The target was a BLUF domain-containing protein from Caulobacteraceae.

Target sequence: MLYRVVFVSEMIGGANNTTQSLAEILGASERNNRRDEIGSAMLFHEGEAAQVIEGARADLDRLMSRLWKDPRHHNIRVLDDRPVMQRRMREPARLCALSDRQAADILRGRRLSDLSSAGLEKLLSCEHVRMAA

Starting nanobody (both chains numbered sequentially): QVQLVETGGGLVQPGGSLRLSCTASGFLSKYQFNNWVRQAPGKGLEWLSSIRGFDDIITYADSVKGRFTISRDNAKNTLYLQMNSLQPDDTAVYFCARSPTRYPTDPNTYWGQGTQVTVSS

A model of the two together, with the target as the first chain:
């Protein structure tokens, strides 16, 4: 059974939007998620991370257990968790990014944690955001 | 769509016990928090207890510690509240709620319709 989970968290310490910290997070996510056949997309904005993850329940449980122990992530809020029939997150760790203009137009001063799960999932489909290089 | 339905309320004498149940229709995430909250006549909402299904992290309000026990049965999609040593000031409508956080103030919280508990001589 395939599940899709949407969550937001706060980034603490050296992981707070620095280029080196983001590269470390993406590298770890890519390795772990490829091993566990987890598809994911993520977006970082003003000290928060929003993610959509897809995979088998046991693999997602392992991922969530790691996140709850990770000192770089705090206040994890799971906004949605549902069974799905078809995979939509096909890459192990796709990074989405907002330009300053996109952030102004889409977020309008709100934080990622202020958005609904549907809004976050739409942002993370990359219909309105560019993939990071 | 998730719907939550509380049952097990009723009339009980002081010192008595009740067990409330909350059954979910729809999928209940093990990564979210399940809560019991009550509203006494003419008062606001009072949070009582939370449990996260993934690792069974439990918290209680000081007003109910040692008297109430929260639990869940994932196979039955059911949340429970065992209430012991009930007193008249425990009289309230009891709600279950599912939320992204330990406290059900999150705007993404789902609520049941409530069940009445009345403690009187």
């Amino acid at each position: 059974m395939l599940y899709r989970v949407v969550f937001v968290s706060e980034m603490i310490g050296g992981a707070n939007n620095t280029t080196q910290s983001l590269a470390e997070i993406l590298g770890a996510s890519e390795r772990n998620n490829r091993r566990d056949e987890i598809g994911s997309a993520m977006l970082f904005h003003e000290g928060e991370a929003a993610q959509v993850i897809e995979g088998a329940r046991a693999d997602l449980d392992r991922l969530m257990s790691r996140l709850w122990k990770d000192p770089r992530h705090h206040n994890i809020r799971v906004l949605d968790d549902r069974p799905v029939m078809q995979r939509r997150m096909r890459e192990p760790a796709r990074l989405c990014a907002l330009s300053d203009r996109q952030a102004a137009d889409i977020l309008r001063g709100r934080r990622l944690s202020d958005l609904s799960s549907a809004g976050l999932e739409k942002l993370l489909s990359c219909e309105h955001v560019r993939m990071a290089a | 769509q998730v719907q939550l339905v509380e049952t097990g309320g009723g009339l009980v004498q002081p010192g008595g016990s009740l067990r409330l149940s909350c059954t979910a229709s729809g999928f209940l995430s093990k990564y979210q928090f399940n809560n019991w909250v009550r509203q006494a006549p003419g008062k606001g909402l009072e949070w009582l207890s939370s449990i996260r299904g993934f690792d069974d992290i439990i918290t209680y309000a000081d007003s109910v510690k040692g008297r109430f026990t929260i639990s869940r049965d994932n196979a039955k999609n059911t949340l429970y509240l065992q209430m012991n040593s009930l007193q008249p000031d425990d009289t309230a409508v009891y709600f279950c709620a599912r939320s992204p956080t330990r406290y059900p103030t999150d705007p993404n919280t789902y609520w049941g319709q409530g069940t009445q508990v009345t403690v009187s001589s």

All structures and binding effects here came from computation, not measurement.

The first variant of the nanobody was F27W+S99G+Y103D. In CDR1, F27 lay against target Y3, D81 and P83, while S99 and Y103 in CDR3 had no consistent contact. Carrying these mutations, the binder was predicted to attach more firmly, and it became the parent, the design on which further changes were built. W27 kept the old contacts, reached target R82 and hydrogen-bonded to the backbone of target D81. An indole offers more surface than a phenyl ring, plus an NH donor, which may have helped, though the CDR3 mutations could also have contributed.

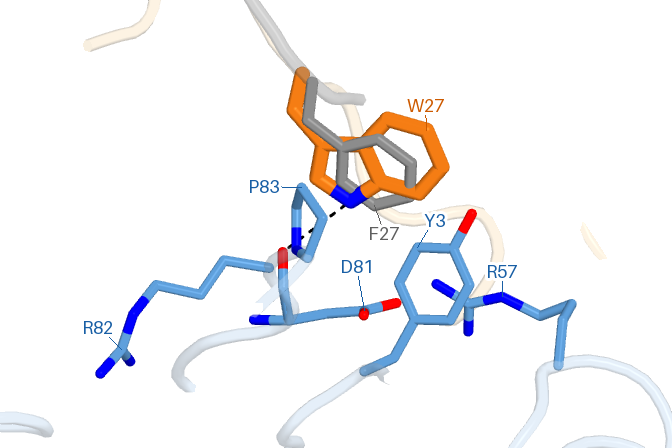
F27W beside target Y3, D81, R82 and P83, with the old side chain gray, the new one orange and target residues blue. Dashes in these pictures mark polar contacts in a single prediction; some don't hold up in repeat predictions, and the text doesn't count them.

R52T+P100E changed a CDR2 arginine resting on target W68 and a CDR3 proline against target R77 and L79. Predicted affinity stood far below the parent's. No reliable binding arrangement emerged, so there were no new contacts to read. Threonine may have been too short to reach target W68, and glutamate may have sat poorly near target L79 and D80.

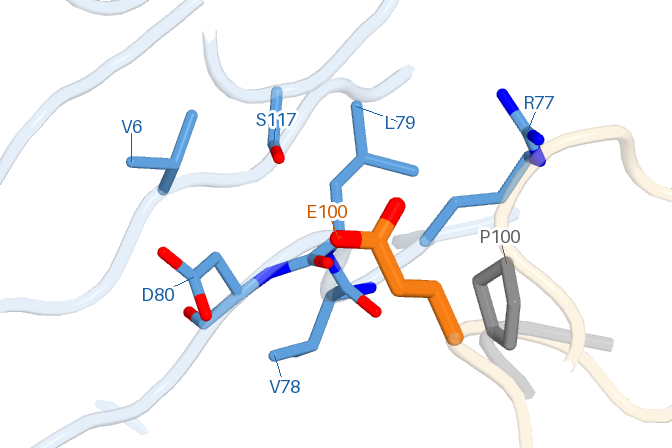
P100E overlaid on the parent's pose, near target R77, L79 and D80.

W27F+K30I removed the tryptophan bonded to the backbone of target D81, along with a lysine that touched target R57 and formed a salt bridge with target D61. This binder was expected to bind less avidly than the parent. F27 kept the packing but lost the hydrogen bond, and I30 made no lasting contact. Binder Y31 and R52 also slipped off target W68. New hydrogen bonds to the target's L79–D81 stretch apparently did not cover these losses.

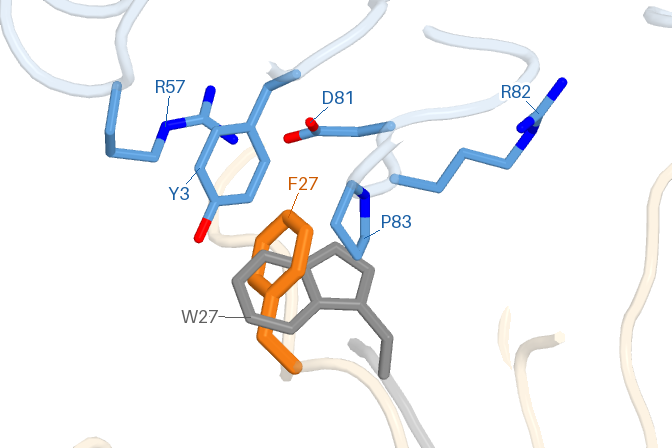
W27F beside target Y3, D81, R82 and P83.

W27H+K30Y+Y31V changed the same two positions plus Y31 in CDR1. That tyrosine nestled against target V5, M64, W68 and V78, among others, and hydrogen-bonded to target R57 and D61. With these changes made, the parent was predicted to be the better binder by far. The variant could not be placed with confidence. Valine has neither tyrosine's reach nor its hydroxyl, a plausible cost on top of losing the K30 salt bridge.

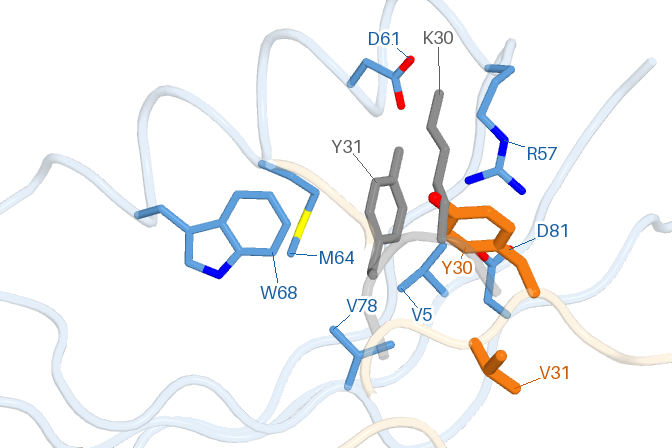
Y31V and K30Y overlaid on the parent's pose, near target R57, D61, M64 and W68.

Y31F+R52K altered the tyrosine bonded to target R57 and D61, and the arginine on target W68. With this pair, the binder was computed to attach far less firmly. The modelled complex was too uncertain to interpret. Phenylalanine keeps the ring but drops the hydroxyl, which suggested that the tyrosine's hydrogen bonding mattered. However, lysine also lacks the flat guanidinium group that lets arginine lie on a tryptophan, so either mutation could have been responsible.

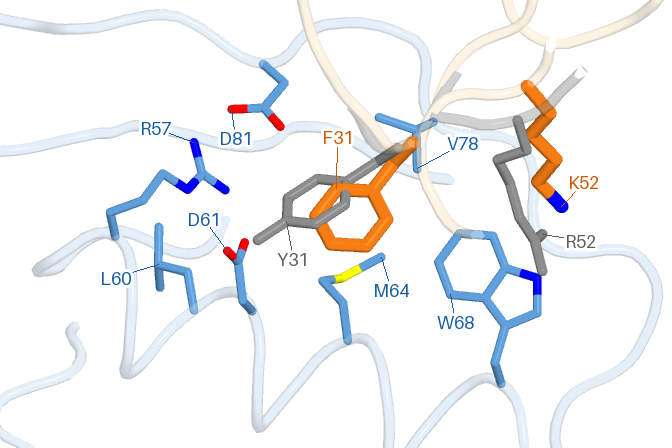
Y31F and R52K with target R57, D61, M64 and W68.

S29N+Y31H+R52K revisited both sites and added S29, a CDR1 hydrogen-bond partner of target D81. Computed affinity fell far below that of the parent, and no dependable pose was found. Histidine is aromatic and polar, but it may have been too short to span the hydrophobic patch and reach target D61. The other two mutations confounded that reading.

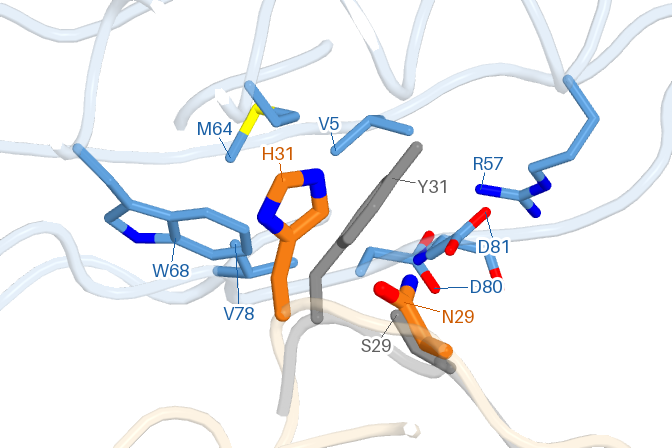
Y31H and S29N overlaid on the parent's pose, near target M64, V78 and D81.

Q32F+N34M lay further along CDR1. Q32 touched target V78 and hydrogen-bonded to its backbone, whereas N34 had no regular partner on the target. The variant was expected to bind more avidly than the parent, and it took over that role. F32 lay across target V78, D80 and D81, while M34 made no stable contact. Binder N108 gained contacts with target L115 and S116, although Y31 lost its hydrogen bond to target R57. Covering the target strand with a flat ring may have been worth more than glutamine's hydrogen bond, but an indirect effect of M34 was also possible.

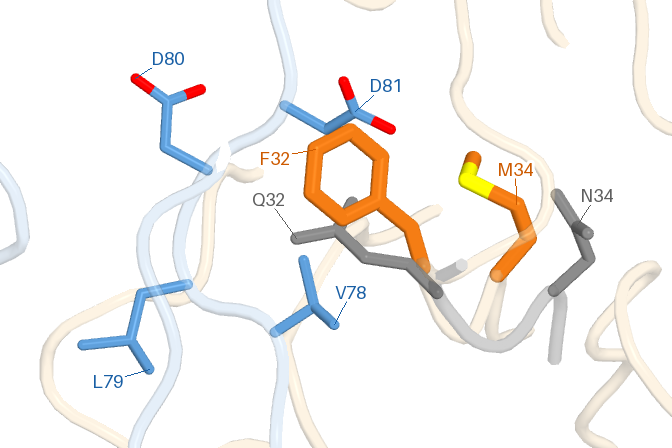
Q32F and N34M with target V78, L79, D80 and D81.

F32K+F54K+N108S replaced that new ring, the CDR2 phenylalanine on target W68, and a CDR3 asparagine bonded to the backbone of target L115 and S117. Once these were in, the parent came out as much the stronger predicted binder. The variant had no convincing pose. Putting flexible, charged lysines where two rings had covered largely nonpolar surface was a likely cost.

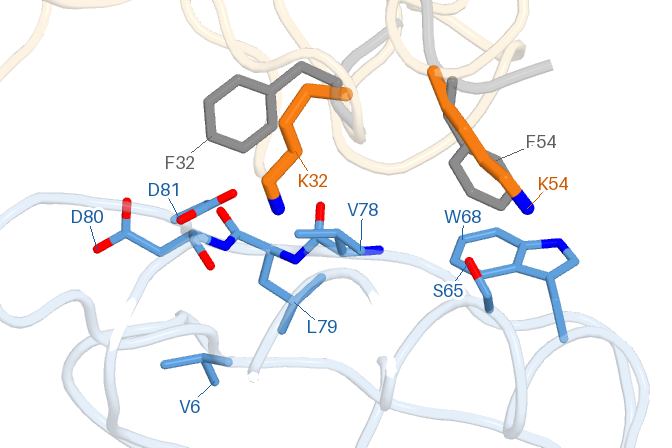
F32K and F54K overlaid on the parent's pose, near target W68, V78 and D80.

Y31R+F32Y+P100Y changed the tyrosine bonded to target D61, the ring on target V78, D80 and D81, and the proline on target R77 and L79. Bearing all three, the binder was predicted to hold on far less firmly. Its position on the target was unresolved. Despite the acidic residues nearby, arginine may have suited the hydrophobic surroundings of position 31 poorly, and the new tyrosines may have crowded the strand.

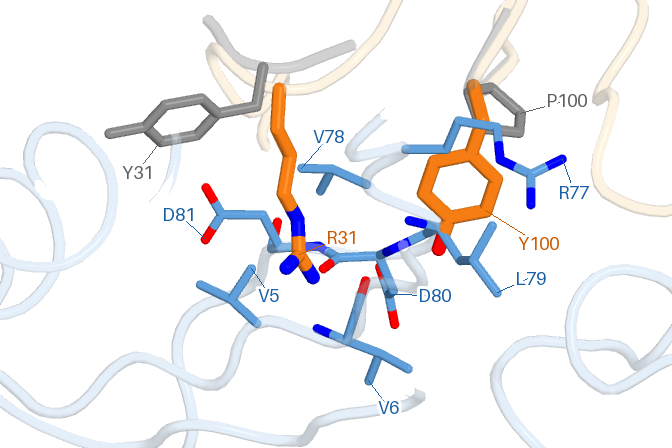
Y31R and P100Y overlaid on the parent's pose, near target V5, R77, V78 and L79.

F32E+F54L+P100G swapped the side chains lying on target V78, W68 and R77, respectively. Modelled affinity ended up far below the parent's, with no trustworthy complex to inspect. Glutamate would have brought a negative charge close to target D80 and D81, so repulsion was a reasonable suspect. Glycine could also have loosened CDR3.

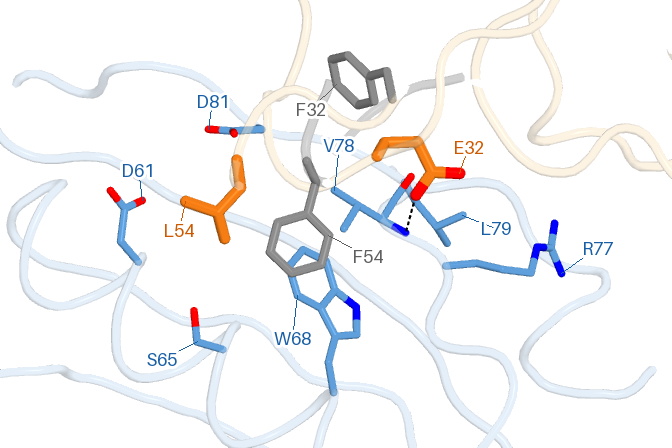
F32E and F54L with target W68, V78 and D81.

P100S+P107N exchanged two CDR3 prolines, the first against target R77 and L79 and the second against target D114. The resulting binder was expected to bind less avidly than the parent. S100 touched only target L79, and N107 hydrogen-bonded to the backbone of target D114. That bond perhaps failed to offset the lost contact with target R77 and a more flexible loop.

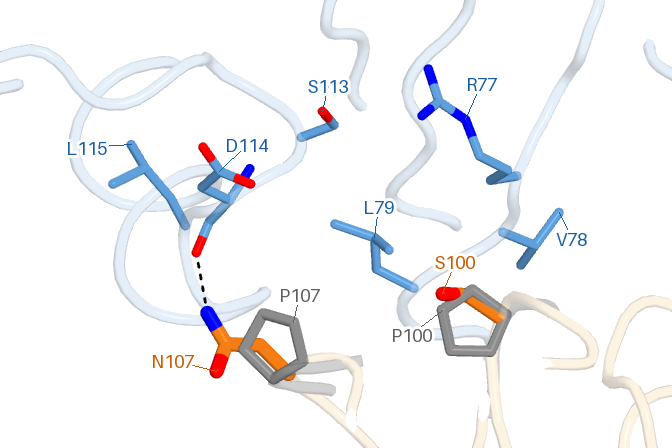
P100S and P107N with target R77, L79 and D114.

In F32L+R52Y+P107Y, the outgoing residues were the ring on the target's V78–D81 stretch, an arginine that now only grazed target W68 and I76, and the proline on target D114. After these swaps, the parent remained the better binder by a wide predicted margin. L32 touched target V78, L79 and D80 but not D81. Y52 merely brushed target W68, and Y107 lay on target S116. New salt bridges formed elsewhere, while binder P100 lost target R77. Leucine may have covered the strand less well, but the contacts did not explain so large a drop.

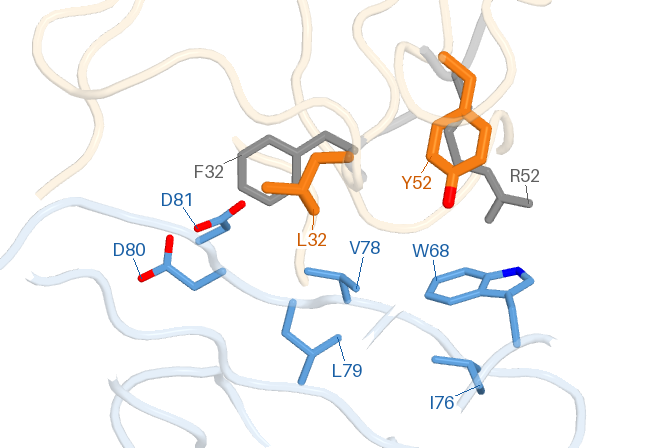
F32L and R52Y with target W68, I76, V78 and D80.

W27F+F54I+P100F altered the tryptophan, which in this parent touched target Y3, R57 and D81, together with the ring on target W68 and the proline on target R77 and L79. So mutated, the binder was computed to attach far less firmly. No credible pose was obtained. Less aromatic surface at positions 27 and 54, or extra bulk at 100, could have been the cause.

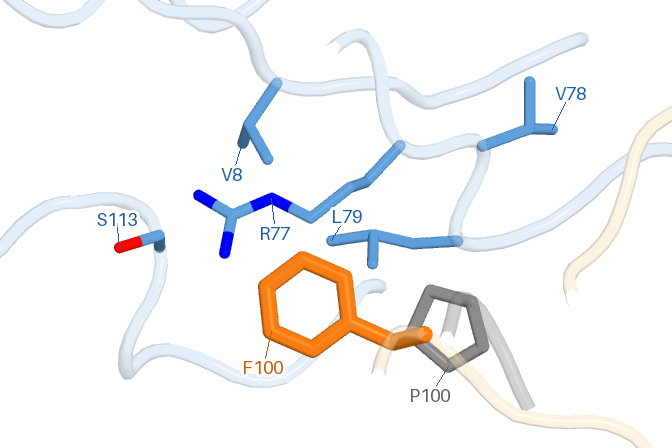
P100F beside target R77, V78 and L79.

W27F+F54I+D106G repeated the changes facing target Y3 and W68, this time with a CDR3 aspartate that had no persistent contact. Predicted affinity again stood far below that of the parent, and the binding geometry was uncertain. Two similar results cast suspicion on the shared W27F+F54I pair, without separating its members or clearing D106G.

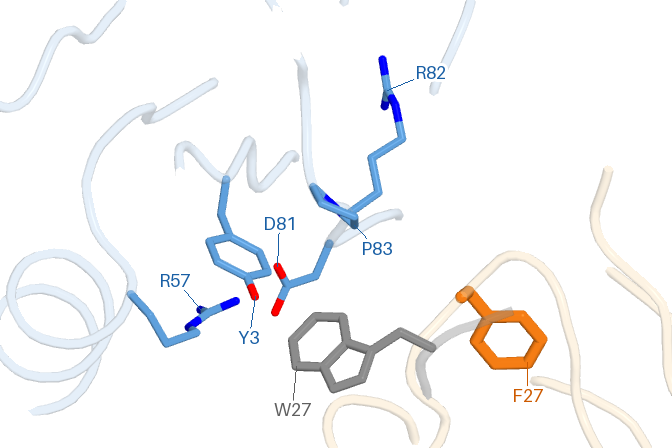
W27F overlaid on the parent's pose, near target Y3, R57 and D81.

F33L+T105G changed one residue in CDR1 and one in CDR3, neither in sustained contact with the target. This variant was expected to bind more avidly and became the parent. The new residues did not engage the target either, but binder R98 gained a hydrogen bond to the backbone of target L79. A shift in how the loops sat was a possible explanation.

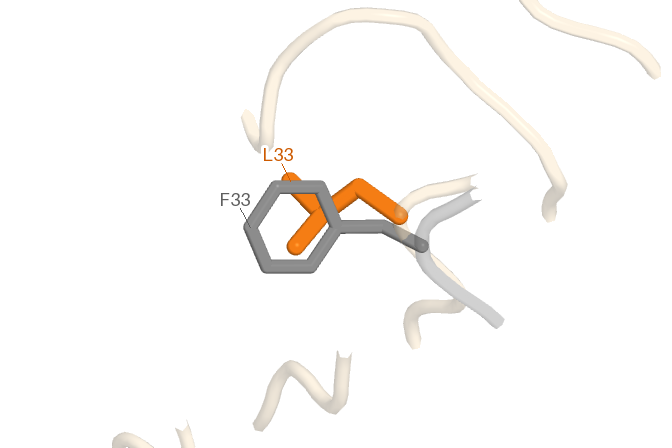
F33L, with no target residue close enough to be drawn.

I57T+P100N+R102Y combined two binder positions without stable contacts, I57 in CDR2 and R102 in CDR3, with the proline on target R77 and L79. With these in place, the parent was predicted to be outperformed, and the mutations were kept. N100 touched only target R77, and neither T57 nor Y102 engaged the target. Binder F54 gained target S65, and P107 moved from target D114 to S116, while Y31 lost target W68 and T101 lost target R77. These trades gave no clear reason for the gain, but they showed that proline was not essential at position 100.

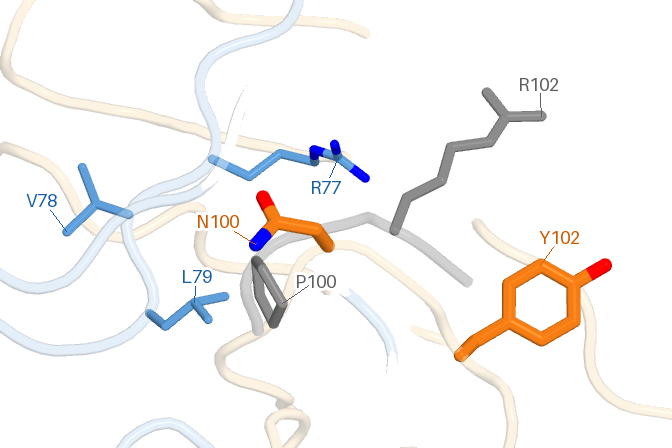
P100N and R102Y with target R77, V78 and L79.

That variant was the best overall, and it was predicted to bind far better than the starting nanobody, with a confidently modelled interface. It carried F27W+Q32F+F33L+N34M+I57T+S99G+P100N+R102Y+Y103D+T105G.

Final sequence: QVQLVETGGGLVQPGGSLRLSCTASGWLSKYFLMNWVRQAPGKGLEWLSSIRGFDDTITYADSVKGRFTISRDNAKNTLYLQMNSLQPDDTAVYFCARGNTYDPGDPNTYWGQGTQVTVSS

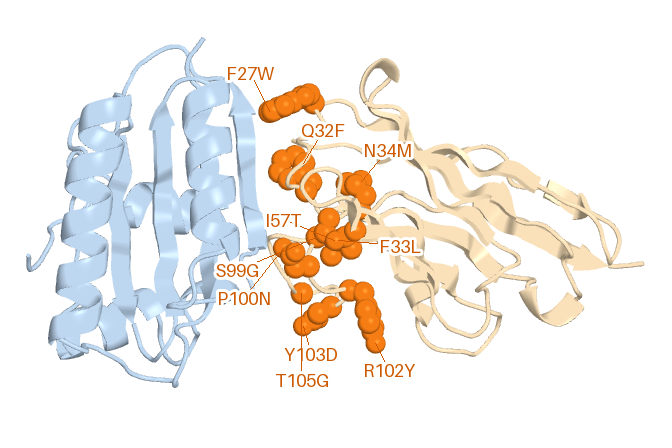
The final complex, with the target pale blue, the binder pale orange and side chains that differ from the start as orange spheres.

For this target, the predictions favored an aromatic CDR1 with well-placed polar groups. W27 lay against target Y3, R57 and D81, Y31 rested on target M64 and V78 while bonding to D61, and F32 covered the target's V78–D81 strand. Around them, the small hydroxyl side chain of S29 met target D81 and the positive K30 paired with target D61. In CDR2, the flat side chains of R52 and F54 covered target W68. CDR3 supplied hydrogen bonds to the target backbone through R98 and N108, and the preferred designs had proline or asparagine at 100, touching target R77.

The predictions disfavored every variant that replaced K30, Y31, R52 or F54, or gave up W27 or F32, even when the substitution looked conservative. They also argued against charge at binder positions 31, 32 and 54, and against large rings at 100. Each variant that improved predicted binding included residues outside direct contact, so those looked like the safer places to explore. Because mutations always came in groups, these preferences were inferred from combinations, and none was established for a single residue alone.